Designing a nanobody against a dynein light chain

How can a binder cover greasy side chains while satisfying the charges around them? That is the problem on this dynein light chain from Stylonychia lemnae, where a largely helical site mixes aromatic and aliphatic groups with acids, lysines and amides. Nothing here is measured: the structures and the effects of mutations all come from structure prediction.

Target sequence: MVDQPSLYKQKRQFSYYSKNVEQTAKNVISIYKKDNGDQEYEPLKAQDWTKKLATDITREIQNKKCLDETKFKLKVDVMILDKDSVGFHMSSSCLWDNEADGNISIQEDFESYYIIVSIFGFFRH

Starting nanobody: QVQLVESGGGLVQPGRSLRLSCAASGYTFSILRRAWYRQAPGKQRELVASINYFDNRKYADSVKGRFTISRDNGKNTVYLQMNSLKPEDTAVYYCNVPVLGYWGQGTQVTVSS

In silico complex, binder last:
């Protein structure tokens, strides 16, 4: 039988908060899909758009108090991928605290492109 | 909490120009579509102009060629340049974020001799 971590241990792990963080990010992406989901992929605008979407997701996670900022650092990466382009592969390797740190990956389909959001949480030791 | 504040309204003679501003303060999403609506007394609120993040602009037929919507991405502000104003442009002008349903309090524009 695997031991259940105490509440103290759980609150020191990104995974304890990750469902709330994920849902908050999904809600932001949903608003943008409702607003502009049928917009054609535009390479020059995509660069600025991804920067701003990452900022909006980060701010919403903060505003909803999804996790304790005094205990975690957060990194949000946003990619936009044209459906008409060749394939794409991305991998991450992390030298970190395997129990405390973690990540979430979200993919949302738009009419002509995909959005991929990766969110990393790092516990502050 | 998001607040939208319109400014730049006033009383002007026909044929003159006004520039309305809509500043957003507080938490807001930075890349959503912004719009101007207007409401004359006894009439329904109507769309005047909208702009999305990709600079796609839409205008009511009654204002095409006279009004221009623009945005300043750095100031979180949207503008409505209103040229060749006519008495039928008299209304309270509201800005909003349509997908979120946020509305400003409005600014009065009156065009009369």
């Amino acid at each position: 039988m695997v031991d259940q971590p105490s509440l103290y241990k759980q609150k020191r792990q990104f995974s304890y908060y990750s469902k709330n963080v994920e849902q908050t990010a999904k809600n932001v992406i949903s608003i943008y899909k409702k607003d502009n989901g049928d917009q054609e992929y535009e390479p020059l605008k995509a660069q600025d758009w991804t920067k701003k979407l990452a900022t909006d997701i980060t701010r919403e996670i903060q505003n909803k108090k999804c996790l304790d900022e005094t205990k975690f650092k957060l990194k949000v990466d946003v990619m936009i991928l044209d459906k008409d382009s060749v394939g794409f592969h991305m991998s991450s390797s992390c030298l970190w605290d395997n129990e405390a740190d973690g990540n979430i990956s979200i993919q949302e389909d738009f009419e002509s492109y995909y959005i991929i959001v990766s969110i990393f949480g790092f516990f502050r030791h | 909490q998001v607040q939208l504040v319109e400014s730049g309204g006033g009383l002007v003679q026909p044929g003159r120009s006004l520039r309305l501003s809509c500043a957003a303060s507080g938490y807001t999403f930075s890349i959503l579509r912004r719009a101007w609506y207007r409401q004359a007394p006894g009439k329904q609120r109507e769309l005047v102009a909208s702009i999305n993040y990709f600079d796609n602009r839409k205008y009511a037929d009654s204002v095409k060629g006279r009004f221009t919507i623009s945005r300043d991405n750095g100031k979180n502000t949207v503008y409505l340049q209103m040229n060749s104003l006519k008495p039928e442009d008299t209304a309270v002008y509201y800005c909003n974020v349509p997908v979120l349903g946020y509305w400003g309090q409005g600014t009065q524009v009156t065009v009369s001799s």

Residues are numbered sequentially along each chain, not by an antibody scheme. Mutations are always in the nanobody, and each mutant is compared with the template, the best design so far.

1. What happens when Phe54 goes to Gly? The mutant is a far poorer predicted binder. In the template, this CDR2 ring rests against the target's Asn36, Gln39, Lys45 and Trp49. Glycine offers no side chain and loosens the backbone, which may be why no reliable complex emerges.

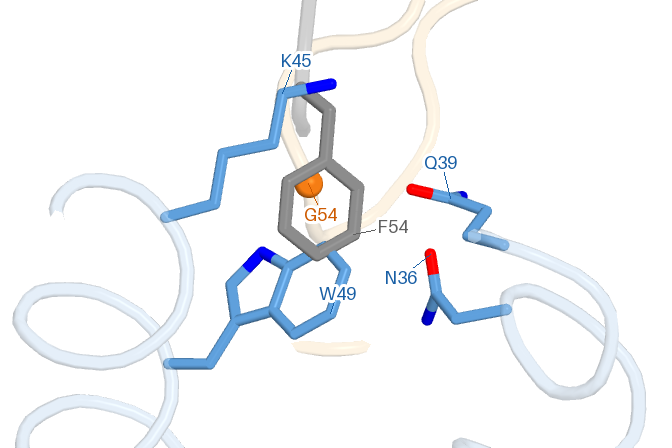
Phe54 to Gly near the target's Asn36, Gln39, Lys45 and Trp49, with the old side chain gray, the new orange and target residues blue, as in all close-ups. Throughout, dashed lines are the polar contacts of just the one model drawn; the discussion ignores those that don't recur across predictions.

2. How do Arg33 to His, Tyr53 to Lys and Phe54 to His fare together? Binding is predicted to be much worse. The template's Arg33 forms a salt bridge with the target's Asp35, while Tyr53 hydrogen-bonds to target Asp48 and, like Phe54, touches target Trp49. The mutant cannot be placed with confidence, and no single mutation can be blamed.

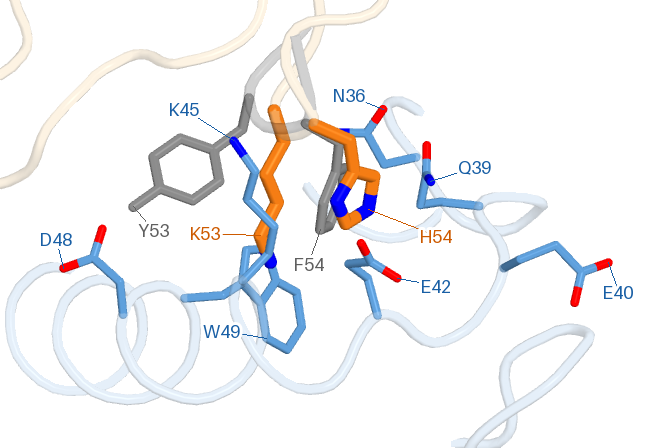
Tyr53 to Lys and Phe54 to His, overlaid on the template's pose, near target Gln39, Lys45, Asp48 and Trp49.

3. What does Val99 to Ala do? The modelled interface deteriorates sharply, leaving the binding position uncertain. Val99 in CDR3 lies against the target's Lys34 and Asp35. Even charged residues have nonpolar carbons to pack on, and alanine is probably too short to cover them.

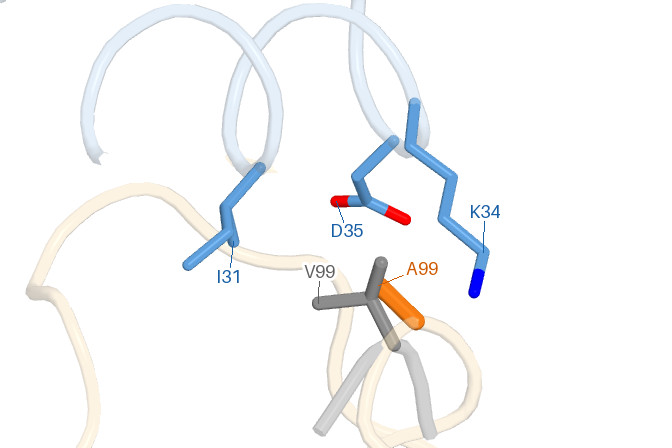
Val99 to Ala beside target Ile31, Lys34 and Asp35.

4. And Phe54 to Leu? This is computed to be strongly unfavorable, and yields no dependable pose. Leucine is hydrophobic too, so the target surface around Lys45 and Trp49 seems to need something more specific, perhaps a broad, flat ring.

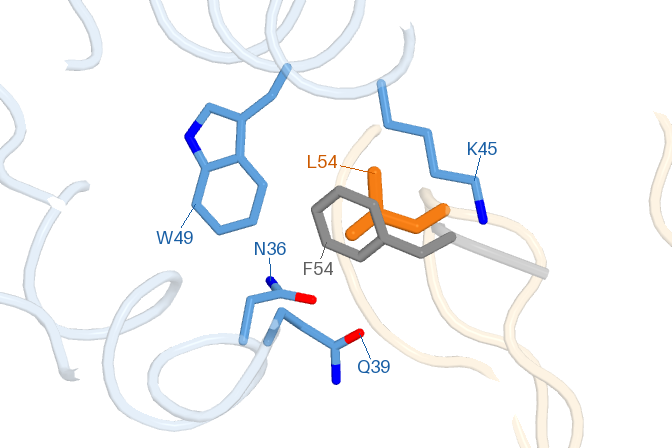
Phe54 to Leu among target Asn36, Gln39, Lys45 and Trp49.

5. What follows from Ile31 to Ala? The mutant is predicted to bind better and becomes the template. In CDR1, the isoleucine touches the target's Tyr32, Trp49 and Lys52. Alanine gives up Trp49, keeps the others and adds a backbone hydrogen bond to Tyr32, although the nanobody's Arg33 loses its bond to the backbone of target Asp35. A smaller side chain may let the loop settle more comfortably.

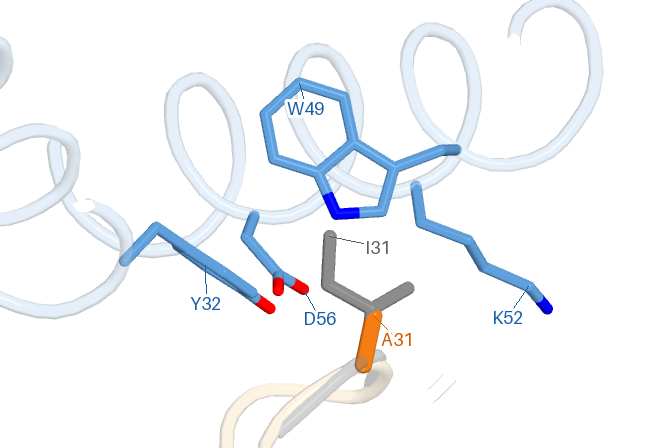
Ile31 to Ala near target Tyr32, Trp49, Lys52 and Asp56.

6. What about Ser30 to Leu, Leu32 to Phe and Asp55 to Tyr? Together they are predicted to impair binding severely, and no credible arrangement is found. In the template, Ser30 only grazes the target, Leu32 nestles against target Ile31, Tyr32 and Asp35, and Asp55 pairs with target Lys45. Crowding or the loss of that charge pair could be responsible.

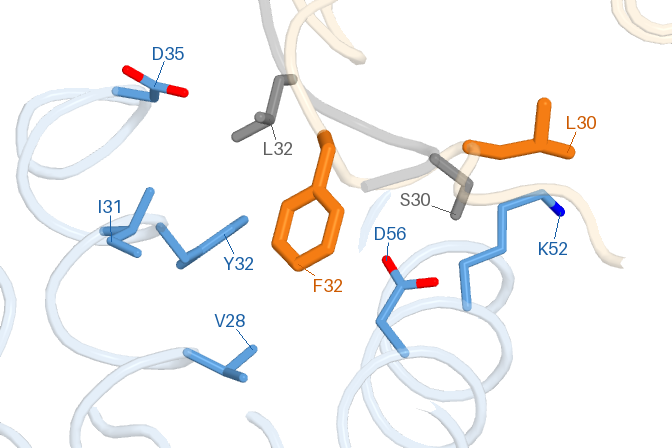
Leu32 to Phe and Ser30 to Leu near target Ile31, Tyr32, Asp35, Lys52 and Asp56.

7. How does Leu100 to Tyr compare? It gives a poorer predicted binder. Leucine in CDR3 packs against the target's Ile31, whereas tyrosine hardly meets it, suggesting that an aliphatic partner fits better. A new hydrogen bond from the nanobody's Tyr27 to target Glu60 does not compensate.

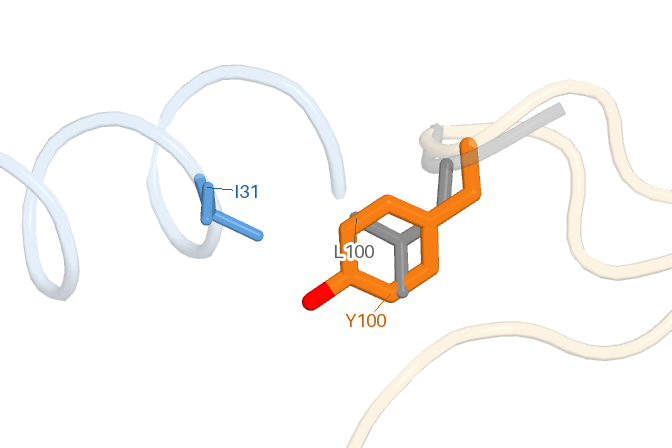
Leu100 to Tyr next to target Ile31.

8. What comes of Phe29 to Tyr, Tyr53 to Phe and Gly101 to Asp? The modelled interface improves, and all three enter the template. Tyr29 gains a hydrogen bond to the target's Glu60 and stays against Ile31 and Asp56, but leaves Val28 and Tyr32. Phe53 loses the hydrogen bond to target Asp48 while retaining the ring's packing, and position 101 makes no lasting contact before or after. The nanobody's Arg71 also comes near the like charge of target Lys45. The gain cannot be assigned to any one mutation.

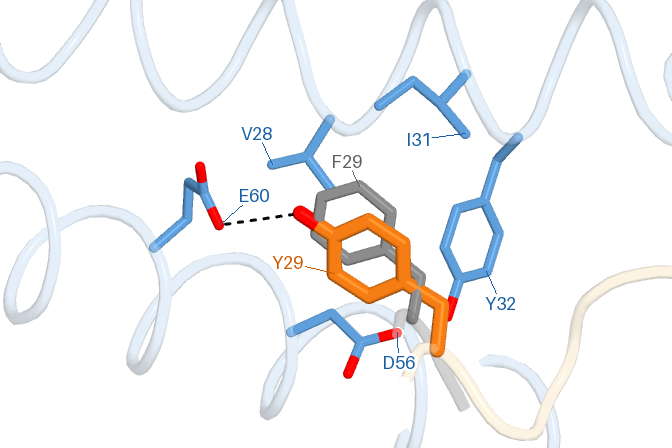
Phe29 to Tyr near target Val28, Ile31, Tyr32, Asp56 and Glu60.

9. What if Ala31 goes back to Ile? The reversal is computed to be highly unfavorable. Both side chains touch the target's Tyr32 and Lys52, and the nanobody's Arg71 no longer sits near target Lys45, so the contacts do not explain the drop. Still, alanine now beats isoleucine in two backgrounds, which suggests limited room.

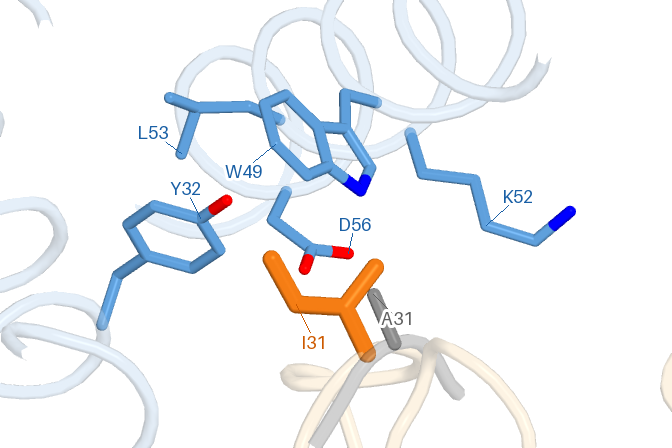
Ala31 to Ile near target Tyr32, Trp49, Lys52 and Leu53.

10. Where does Ser30 to Met lead? The mutant is predicted to bind worse. Serine merely brushes the target's Lys52, while methionine packs against Lys52, Thr55 and Asp56 and bonds to Asp56 through its backbone. Extra contact is no guarantee of benefit: covering charged groups with a greasy chain may cost more than it returns.

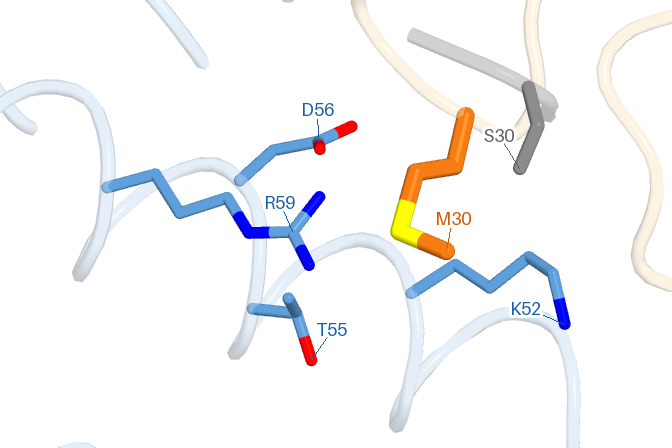
Ser30 to Met beside target Lys52, Thr55, Asp56 and Arg59.

11. What is the effect of Tyr27 to Lys? It is predicted to improve binding and is carried forward. Tyrosine leans on the target's Arg59 and hydrogen-bonds to Glu60 and the backbone of Asp56; lysine instead bonds to Arg59 through its own backbone. The nanobody's Tyr29 gains packing on target Tyr32 and Glu60 and a backbone bond to Asp56, while the like charges of nanobody Arg71 and target Lys45 separate. With no salt bridge from the lysine, the benefit plausibly comes from a reseated loop.

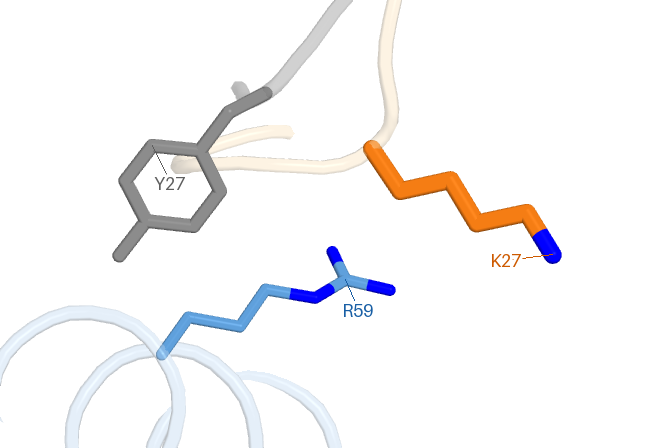
Tyr27 to Lys near target Arg59, with the earlier nanobody overlaid on the new pose.

12. How does Tyr29 to Ser turn out? This mutant is a much poorer predicted binder. Serine hydrogen-bonds to the target's Tyr32 and Asp56, but the ring's packing across Ile31, Tyr32, Asp56 and Glu60 disappears, as does the link from nanobody Lys27 to target Arg59. Polar bonds apparently cannot replace that broad surface.

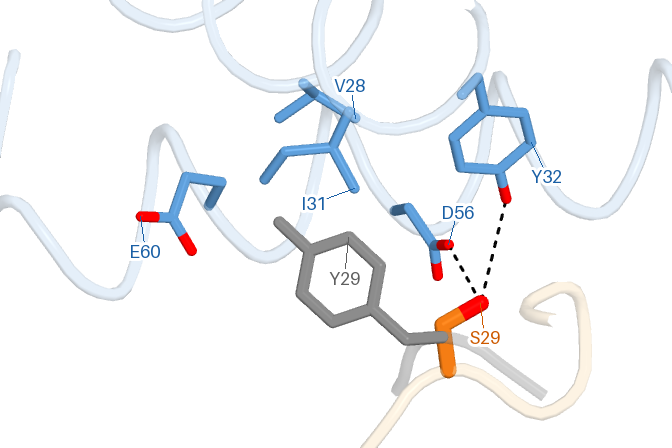
Tyr29 to Ser among target Ile31, Tyr32, Asp56 and Glu60.

13. And the combination of Leu32 to Val, Phe54 to Trp and Asp55 to Ser? The modelled interface deteriorates badly, with no trustworthy pose. The mutant shortens the side chain against target Ile31 and Tyr32, enlarges the ring by Trp49 and removes the salt bridge to Lys45. Any of these could matter, so tryptophan itself is not ruled out.

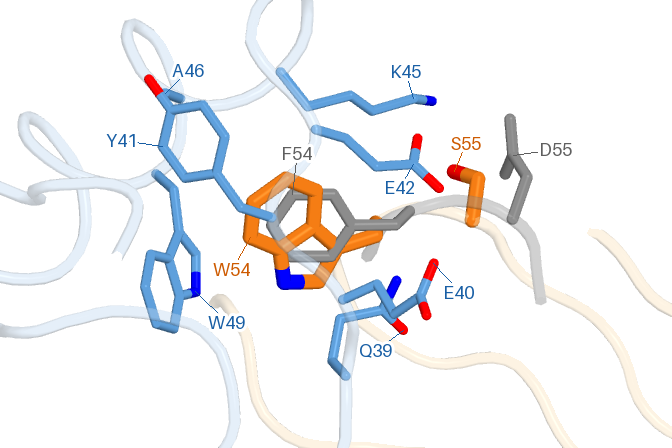
Phe54 to Trp and Asp55 to Ser near target Gln39, Glu42, Lys45 and Trp49.

14. What does Tyr29 to Phe bring? Predicted binding is essentially unchanged, and the template keeps tyrosine. Phenylalanine loses the hydrogen bond to the target's Glu60, but preserves the packing and also reaches Val28. The ring therefore seems to matter more than its hydroxyl.

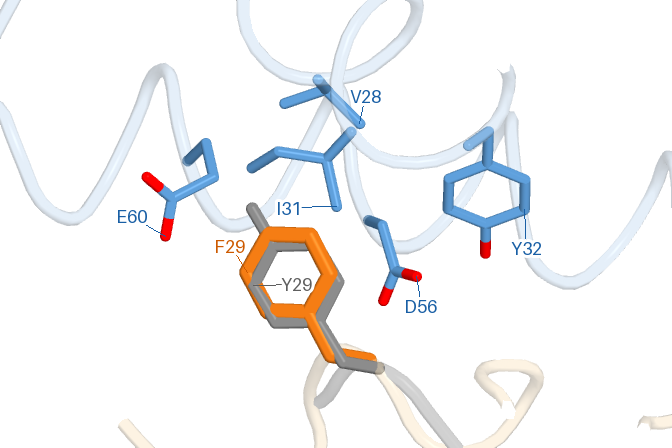
Tyr29 to Phe near target Val28, Ile31, Tyr32, Asp56 and Glu60.

15. What happens with Thr28 to Val? The mutation is computed to be unfavorable. Threonine only skims the target's Asp56 and Arg59, and valine makes no persistent contact. Next door, Lys27 and Tyr29 lose their backbone bonds to the target, and Tyr29 trades packing on target Glu60 for Val28. Threonine may help hold the loop in position.

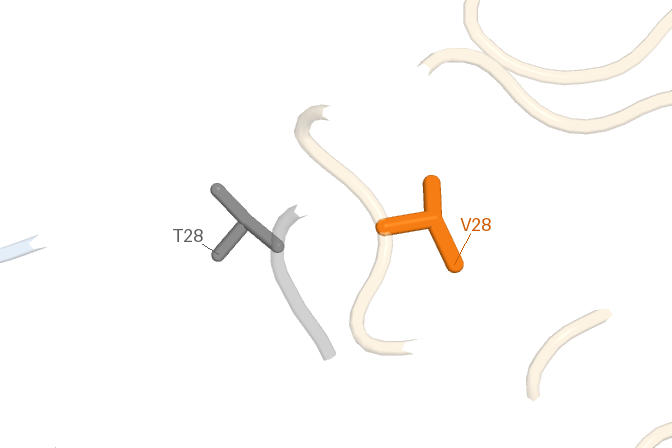
Thr28 to Val, with the earlier nanobody overlaid on the new pose and no target residue close enough to draw.

16. How does Phe54 to Gln fare? It is predicted to impair binding greatly. Glutamine stays against the target's Glu42 and Lys45, adding a backbone bond to Lys45, but loses Asn36, Gln39 and Trp49. The nanobody's Tyr29 and Phe53 also shed some packing, though Phe53 picks up target Asn36. As with glycine and leucine, the missing ring is a likely cause.

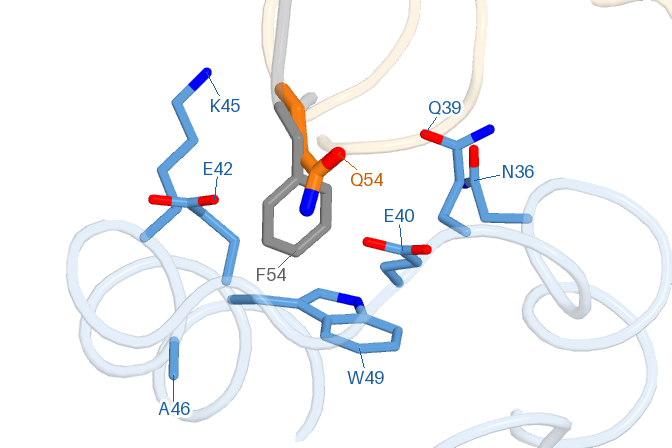
Phe54 to Gln among target Asn36, Gln39, Glu42, Lys45 and Trp49.

17. What about Thr28 to Asp, Ser30 to Arg and Asn52 to Leu? The mutant is predicted to bind far worse, and its placement is unresolved. In the template, Thr28 lies near target Asp56, Ser30 hydrogen-bonds to Lys52, and Asn52 to Asn36 and Gln39. Leucine's side chain cannot make such bonds, and the new charges may meet like ones, but these effects cannot be separated.

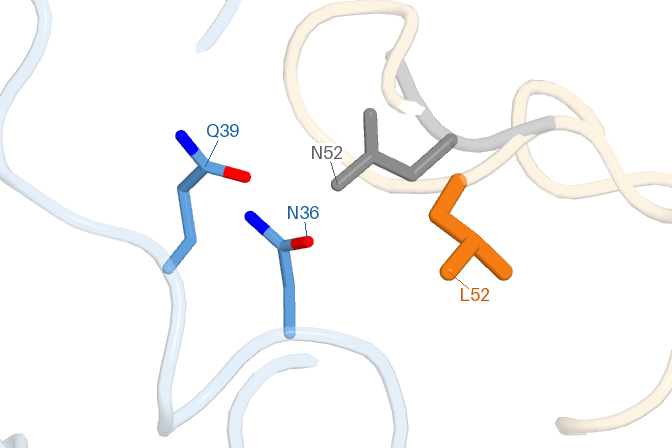
Asn52 to Leu, overlaid on the template's pose, near target Asn36 and Gln39.

The best design overall is mutant 11, which carries Tyr27 to Lys, Phe29 to Tyr, Ile31 to Ala, Tyr53 to Phe and Gly101 to Asp. It is a far better predicted binder than the starting nanobody, with a confidently modelled interface.

Final sequence: QVQLVESGGGLVQPGRSLRLSCAASGKTYSALRRAWYRQAPGKQRELVASINFFDNRKYADSVKGRFTISRDNGKNTVYLQMNSLKPEDTAVYYCNVPVLDYWGQGTQVTVSS

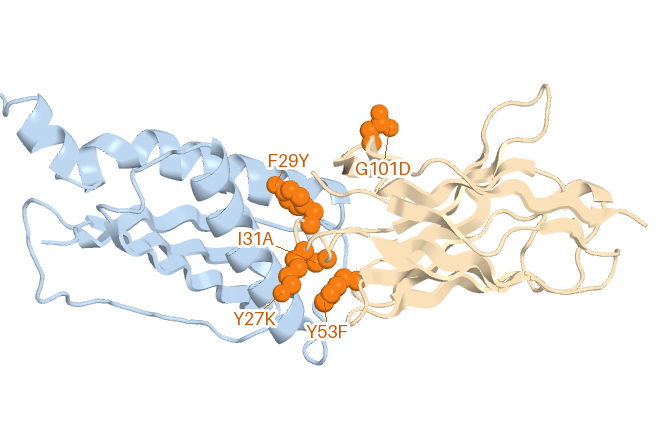
The whole final complex, with the target pale blue, the nanobody pale orange and side chains that differ from the start as orange spheres.

For this target, the predictions favor a ring at nanobody position 29, either Tyr or Phe, over target Ile31 and Tyr32, and Phe54 against target Lys45 and Trp49. They prefer a small Ala31 between those rings, with Val99 covering target Lys34 and Asp35, and Leu100 meeting target Ile31. Lys27, Thr28 and Ser30 each beat the alternative tried alone, perhaps partly by seating CDR1.

The nanobody's Leu32 and Phe53 add packing, while Arg33, Asn52, Asn56 and Asp55 supply polar partners for target Asp35, Asn36, Gln39 and Lys45, though none of these nanobody positions is tested alone. The models argue against removing the ring at 29 or 54, adding greasy bulk at 30 or 31, shortening Val99, or placing tyrosine at 100.